# A nanobody against an archaeal DUF4258 protein

A tryptophan sits in a loop near the start of the target chain, on the edge of a site that mixes greasy side chains with glutamates. The target is a DUF4258 domain-containing protein from unclassified Candidatus Micrarchaeota, and the binder is a nanobody. All structures and binding effects here are computed, not measured.

Target sequence: MEYPFPKWLGKPVLFSRHASEEALNDNIPAAKILETLEEGVETKEKRRKGVLELVKGFKDEVLKVVVADRGDCWLVVTVIRFKR

Starting nanobody: QVQLVESGGGLVQAGGSLRLSCAASGRILSNYYMGWFRQAPGKEREFVAVVSVSSGDTDYAHSVKGRFTISRDNAKNTVYLQMNSLKPEDTAVYYCAVVRRLRGRLYPAYWGQGTQVTVSS

Computed backbone of the complex, before any changes:
């Protein structure tokens, strides 16, 4: 079965089980997570090599997305929502 | 969904000059850079120069500083590379790119098809 995967920076974006569960539990659509990657601001947080943390403000919330560079893909590891 | 089209490559004698152009179709977000990479035969693609879409800040590879100048025309969504004092070691396929800088590393998002620059001695 082939699905078109969303791409960011030339590589497909995949979601870990943990990140998928976080997004479902908080009703965060995948499009909003991808927007945070594309338009968000990189935080100053120290992370392991190949791990990035991006945040974007929305009207009623701030979304933080932690993503790992797996070489052939980006793996979303964590999605956190902070309500305003 | 950004397409990049390079032009201006060719054959030039050492010491000469060339100007490369890259026109972008589609919107380039302000947190990105536009720029140039090059690949010589048998070598890996290497960074040449970038310019920030928002601030106009530039960065260059050490090997081209003082000889190459990158500039951008915001109204036409076009980036240029003025290459002066060309050397045979500048011979390569030059690729236009749209890149994101994260943790000081450049992550290419879109590539052009490339234009050949050949510098004869």
């Amino acid at each position: 079965m082939e699905y078109p995967f969303p791409k960011w920076l030339g590589k497909p974006v995949l979601f870990s089980r943990h990140a998928s569960e976080e997004a479902l539990n908080d009703n965060i659509p995948a499009a909003k997570i991808l927007e945070t990657l594309e338009e968000g601001v990189e935080t100053k947080e120290k992370r392991r090599k190949g791990v990035l943390e991006l945040v974007k403000g929305f009207k009623d919330e701030v979304l933080k997305v932690v993503v790992a560079d797996r070489g052939d893909c980006w793996l979303v590891v964590t999605v956190i929502r902070f309500k305003r | 969904q950004v397409q990049l089209v390079e032009s201006g490559g060719g054959l030039v004698q050492a010491g000469g000059s060339l100007r490369l152009s890259c026109a972008a179709s589609g919107r380039i977000l302000s947190n990105y850079y536009m720029g140039w990479f090059r690949q010589a035969p048998g070598k890996e693609r290497e960074f040449v120069a970038v310019v920030s879409v928002s601030s106009g800040d530039t960065d260059y590879a050490h090997s081209v500083k003082g000889r190459f100048t990158i500039s951008r025309d915001n109204a036409k969504n076009t980036v240029y590379l003025q290459m002066n004092s060309l050397k045979p070691e500048d011979t390569a396929v030059y690729y236009c790119a749209v890149v994101r800088r994260l943790r000081g590393r450049l992550y290419p998002a879109y590539w052009g098809q490339g234009t050949q620059v050949t510098v004869s001695s």

Numbering runs sequentially along each chain, without an antibody scheme. The nanobody's CDR1 loop meets the target's helical Glu38, while CDR3 reaches across the target's Trp8, Leu9, Glu42 and Leu52. Each trial alters the working design, meaning the best so far.

## CDR1 and the target's helix

What does Y32I do in CDR1? It is predicted to weaken binding greatly. The binder's Tyr32 rests against the target's Leu9 and Glu38 and hydrogen bonds to Glu38. Isoleucine has neither ring nor hydroxyl, and the variant cannot be placed reliably.

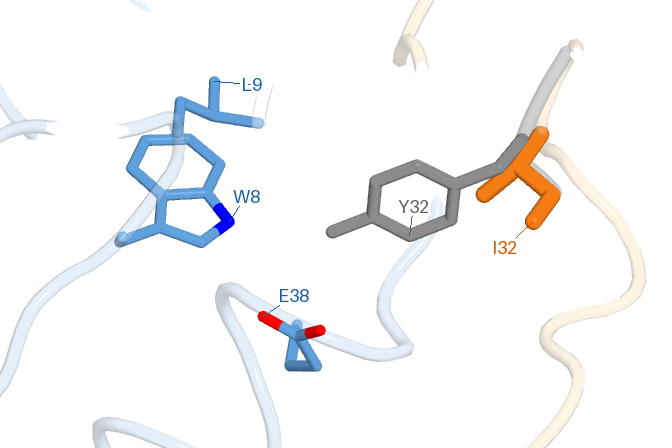
Y32I near the target's Trp8, Leu9 and Glu38, with the old side chain gray, the new one orange and target residues blue. The close-ups each come from a single predicted structure, whose polar contacts are dashed; the discussion ignores those that don't recur across predictions.

How about N31R, next door? This replacement is predicted to strengthen binding and joins the working design. Asparagine hydrogen bonds to the backbone of the target's Glu38; arginine bonds to the backbone of Glu39 instead and lies against that residue. Its length and positive charge plausibly suit this acidic helix end.

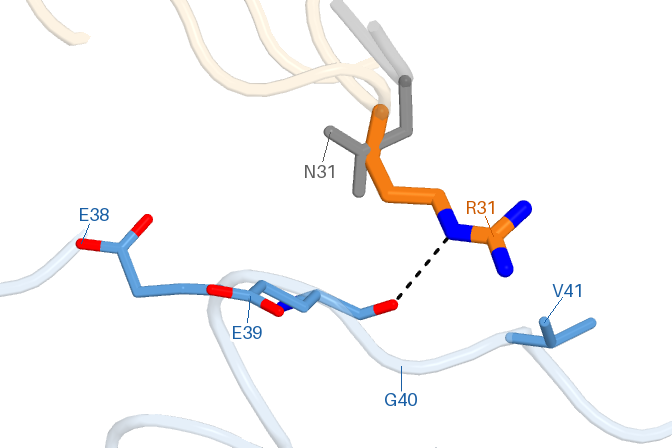
N31R with the target's Glu38, Glu39, Gly40 and Val41.

What happens with Y32F, which removes only a hydroxyl? The variant is predicted to bind much more weakly. The ring still meets the target's Leu9, but the hydrogen bond to Glu38 disappears, and the binder's Arg31 shifts from Glu39 to Val41. A ring alone seems insufficient here.

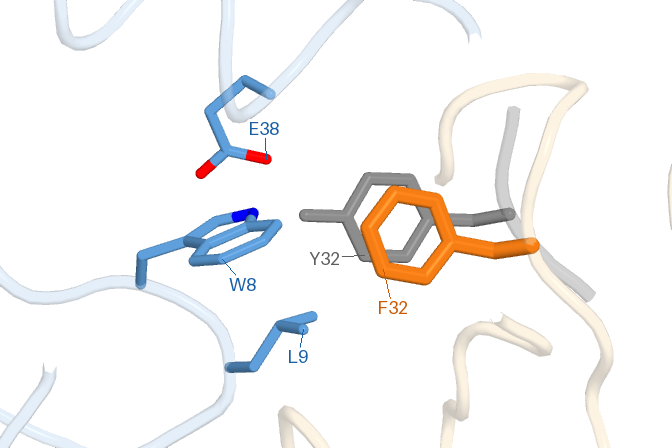
Y32F beside the target's Trp8, Leu9 and Glu38.

## CDR3 across the loops and strands

How does R103Y fare in CDR3? It is predicted to tighten binding and is kept. Arginine hydrogen bonds to the backbone of the target's Arg47, Arg48 and Val51. Tyrosine preserves the main-chain bond to Glu42 and contact with Glu42 and Leu52, but now nestles against Thr43, bonding to its side chain and backbone and to the backbone of Glu53. A ring with a polar tip appears to suit this partly greasy, partly polar spot.

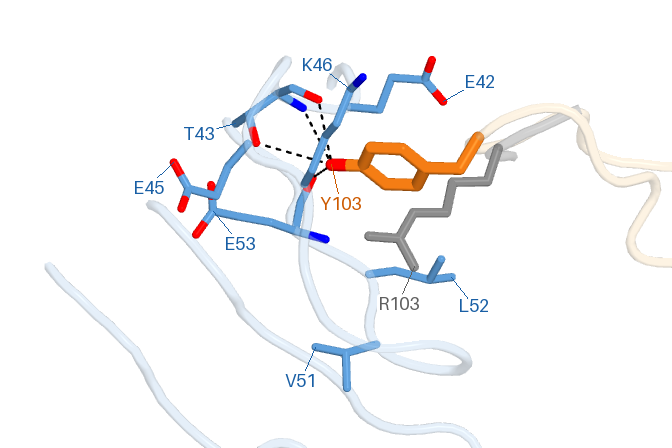
R103Y among the target's Glu42, Thr43, Glu45, Val51, Leu52 and Glu53.

What of P108Y with A109V? The pair is predicted to be very harmful. Tyrosine, like proline, only grazes the target's Leu9 and Gly10. Valine loses alanine's close fit against Leu9, and the binder's Tyr32 loses that contact too. Crowding or a changed loop shape could be responsible.

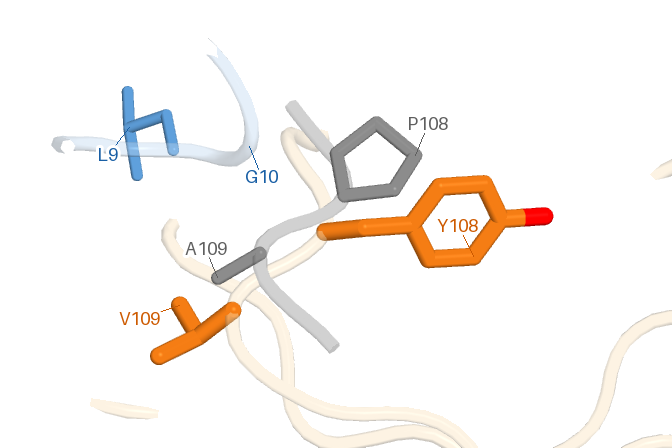
P108Y and A109V by the target's Leu9 and Gly10.

Where does Y107R lead? To much weaker predicted binding. The binder's Tyr107 lies against the target's Leu9, Leu52 and Trp74, a hydrophobic patch that probably favors a ring over a charge. No dependable arrangement emerges with arginine.

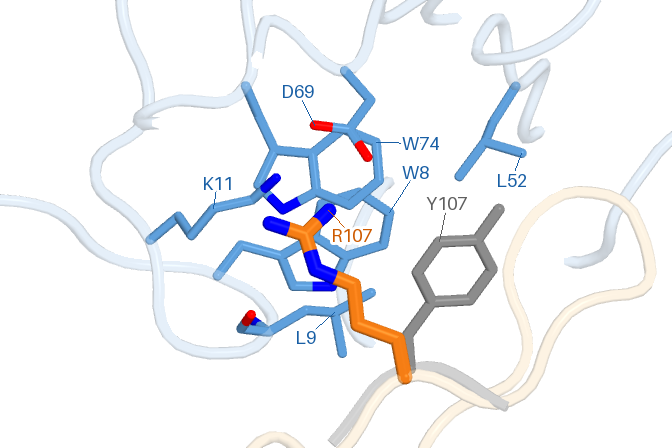
Y107R, laid onto the earlier design's pose, with the target's Trp8, Leu9, Leu52 and Trp74.

And R100F? It is predicted to weaken binding sharply, leaving the complex uncertain. The binder's Arg100 leans on the target's Leu9 and hydrogen bonds to the backbone of Leu37, Glu38 and Gly40. Arginine is well suited to the free carbonyls at a helix end, whereas phenylalanine's side chain cannot donate to them.

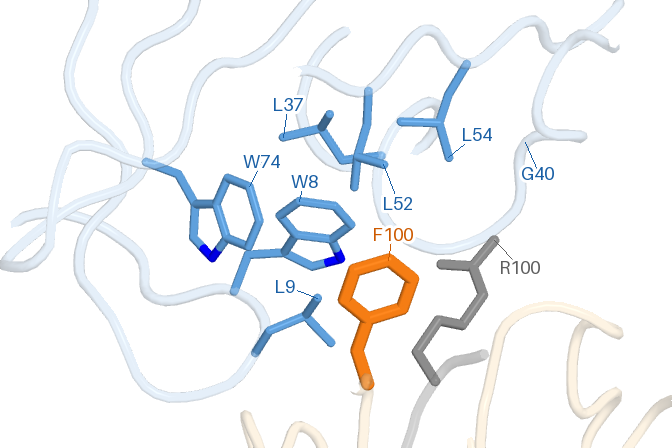
R100F amid the target's Trp8, Leu9, Leu37, Gly40 and Leu54.

## The CDR1 and CDR3 faces together

What follows from Y32W plus Y103F? This variant is predicted to bind far more weakly, and its placement is unclear. Both hydroxyls go, one serving the target's Glu38 and the other the region around Thr43 and Glu53. The trial cannot say which replacement costs more.

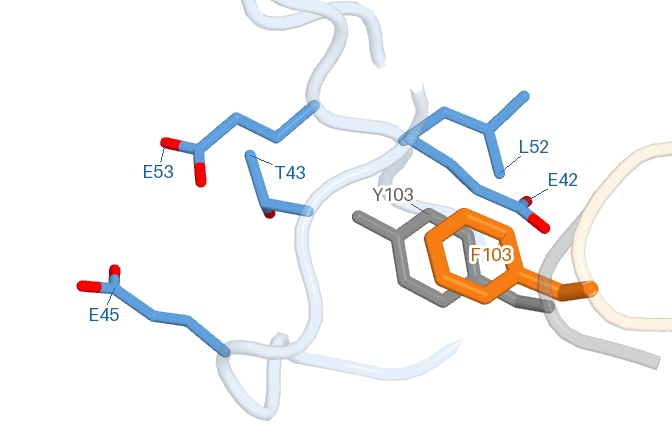
Y103F near the target's Glu42, Thr43, Leu52 and Glu53.

How do Y103E and A109M perform? Together they are predicted to be very harmful, with no trustworthy complex. Glutamate brings negative charge toward the target's Glu42 and Glu53, while methionine adds bulk where alanine meets Leu9. Either could be the problem.

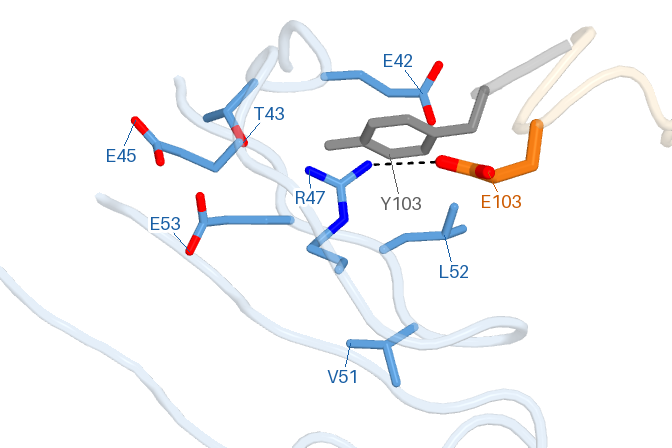
Y103E with the target's Glu42, Thr43, Glu45, Leu52 and Glu53.

What about L29P with R101K? The variant is predicted to bind more tightly and becomes the working design. Proline makes less contact with the target's Glu38 than leucine, and lysine, like arginine, merely brushes Glu42. The binder's Tyr32, however, gains a hydrogen bond to the target's Trp8. Proline may help shape CDR1, but the replaced residues' own contacts do not explain the gain.

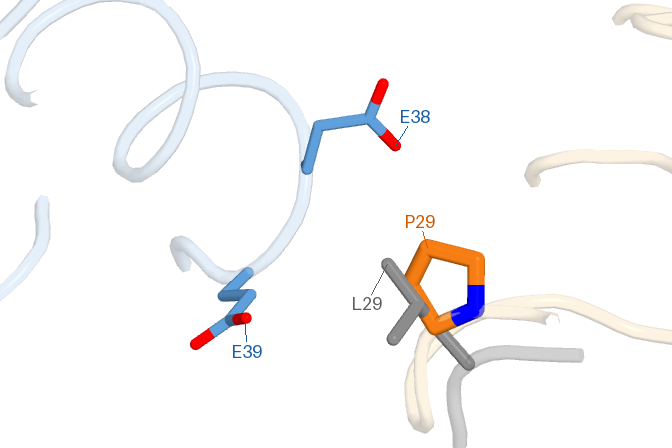
L29P beside the target's Glu38 and Glu39.

What comes of combining Y32D and R100H? Predicted binding falls steeply, and no reliable structure results. Aspartate puts a negative charge where tyrosine bonds to the target's Trp8 and Glu38, and histidine lacks arginine's reach toward the backbone of Leu37 and Gly40. Their effects cannot be separated.

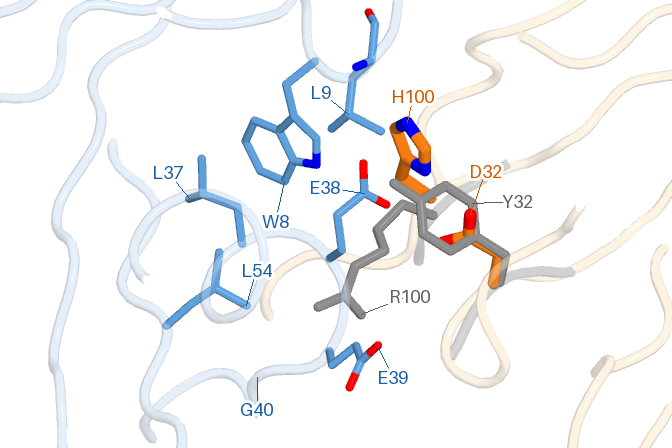
R100H and Y32D, laid onto the earlier design's pose, with the target's Trp8, Leu9, Leu37, Glu38 and Gly40.

## Around the target's Glu42 and Leu52

How does the reversal Y103R behave? It is predicted to weaken binding. Arginine forms a salt bridge with the target's Glu42 and bonds to the Val51 backbone, but gives up the bonds to Thr43 and Glu53. The binder's Tyr107 also loses Leu52. Charge pairing apparently does not repay those losses.

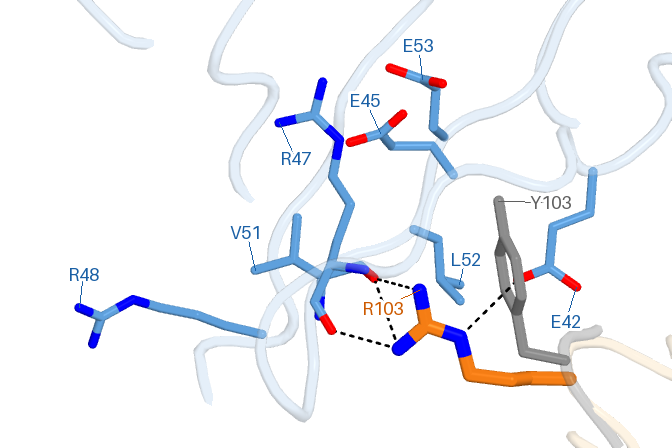
Y103R among the target's Glu42, Glu45, Val51, Leu52 and Glu53.

What do L102Y and Y103W do together? They are predicted to be harmful. Position 102 leaves the target's Trp8 and Leu54 for Leu52, while the new tryptophan lies along Lys49 to Leu52 and Trp74, without tyrosine's hydrogen bonds. The binder's Arg105 and Tyr107 pick up the target's Asp69, but Arg31 and Arg100 lose contacts with Gly40. The larger rings seem to shift the whole binder.

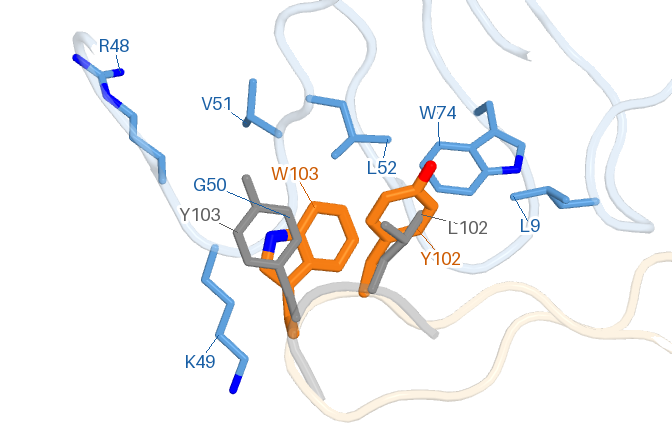
Y103W and L102Y, with the old binder laid onto the new pose, near the target's Lys49, Gly50, Val51, Leu52 and Trp74.

And Y103P with A109Y? This variant is predicted to bind much more weakly. Tyr109 touches the target's Leu9 and Gly10, but Pro103 retains only contact with Glu42. Lacking a backbone NH and a hydroxyl, proline loses every hydrogen bond tyrosine makes, a likely contributor, though the two replacements are not separated.

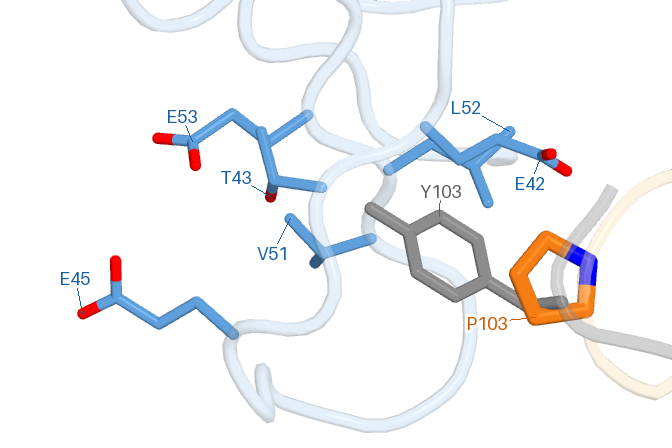
Y103P with the target's Glu42, Thr43, Leu52 and Glu53.

## The helix end and its neighbors

What is the effect of R31N with R100Y? Binding is predicted to weaken greatly, and the variant finds no convincing position. Both arginines bond to target backbone at the helix end: Arg31 to Glu39 and Gly40, Arg100 to Leu37 and Gly40. Losing these long, charged donors together plausibly undoes that grip.

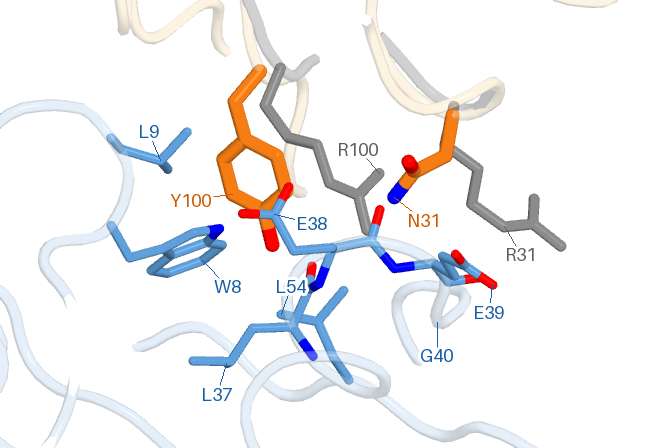
R100Y and R31N, laid onto the earlier design's pose, by the target's Leu37, Glu38, Glu39 and Gly40.

How does P29L fare alongside Y103R? The pair is predicted to be very harmful. Leucine regains contact with the target's Glu38, while arginine again trades Thr43 and Glu53 for a Glu42 salt bridge and now misses Leu52. The drop exceeds that of Y103R alone, suggesting that proline helps at position 29 despite its light touch.

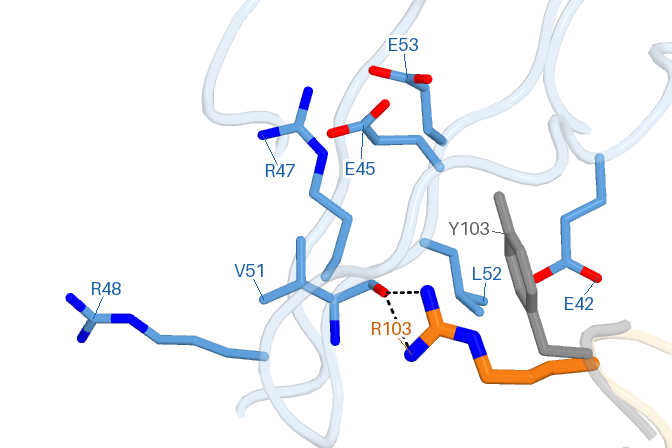
Y103R near the target's Glu42, Glu45, Val51, Leu52 and Glu53.

What does Y32W do by itself? It is predicted to weaken binding. Tryptophan still rests against the target's Leu9 and Glu38, but bonds to the Glu38 backbone in place of its side chain and loses Trp8. The binder's Arg31 also loses its hold on Gly40. As a ring that can donate a hydrogen bond, tryptophan may imitate tyrosine better than isoleucine or phenylalanine can.

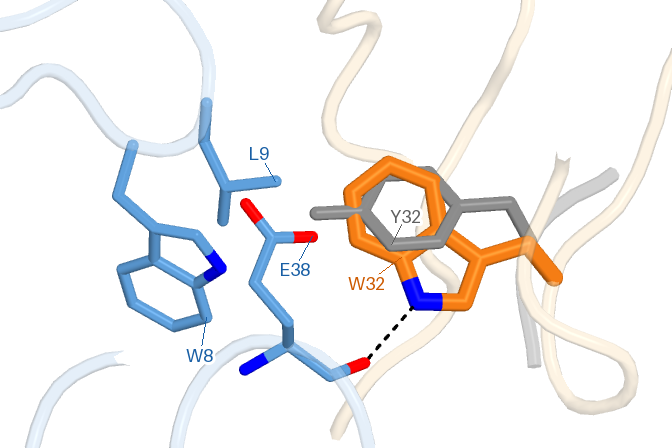
Y32W beside the target's Trp8, Leu9 and Glu38.

## What this target wants

The best design carries L29P, N31R, R101K and R103Y. It is predicted to bind much more tightly than the starting nanobody, with a confidently modelled interface that includes a salt bridge from its Arg27 to the target's Glu39.

Final nanobody: QVQLVESGGGLVQAGGSLRLSCAASGRIPSRYYMGWFRQAPGKEREFVAVVSVSSGDTDYAHSVKGRFTISRDNAKNTVYLQMNSLKPEDTAVYYCAVVRKLYGRLYPAYWGQGTQVTVSS

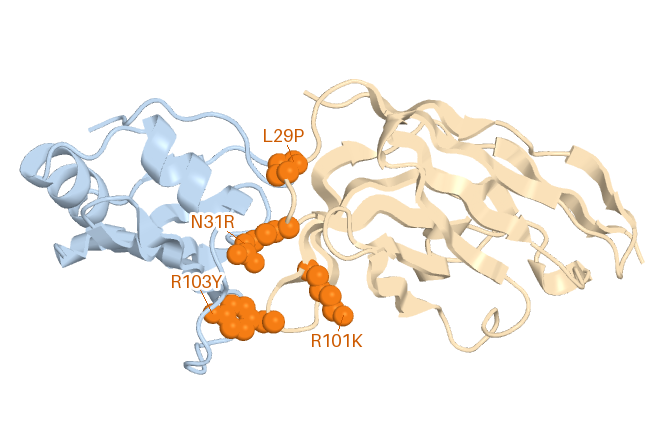
The final complex, with the target pale blue, the binder pale orange and side chains that differ from the start as orange spheres.

The predictions favor arginine at binder positions 31 and 100, donating hydrogen bonds to the backbone at the target's helix end. They favor tyrosine at 32 and 103, where ring and hydroxyl both find partners, and at 107, covering the target's Leu9, Leu52 and Trp74. Proline appears useful at 29. Leu102, against the target's Trp8 and Leu54, and the small Ala109, against Leu9, look worth keeping, although they are only ever replaced in pairs.

The predictions argue against stripping hydrogen-bond donors from these arginines and tyrosines, or putting charge on the hydrophobic patch. With less certainty, they also discourage extra bulk at 102 or 109 and acidic side chains facing the target's glutamates.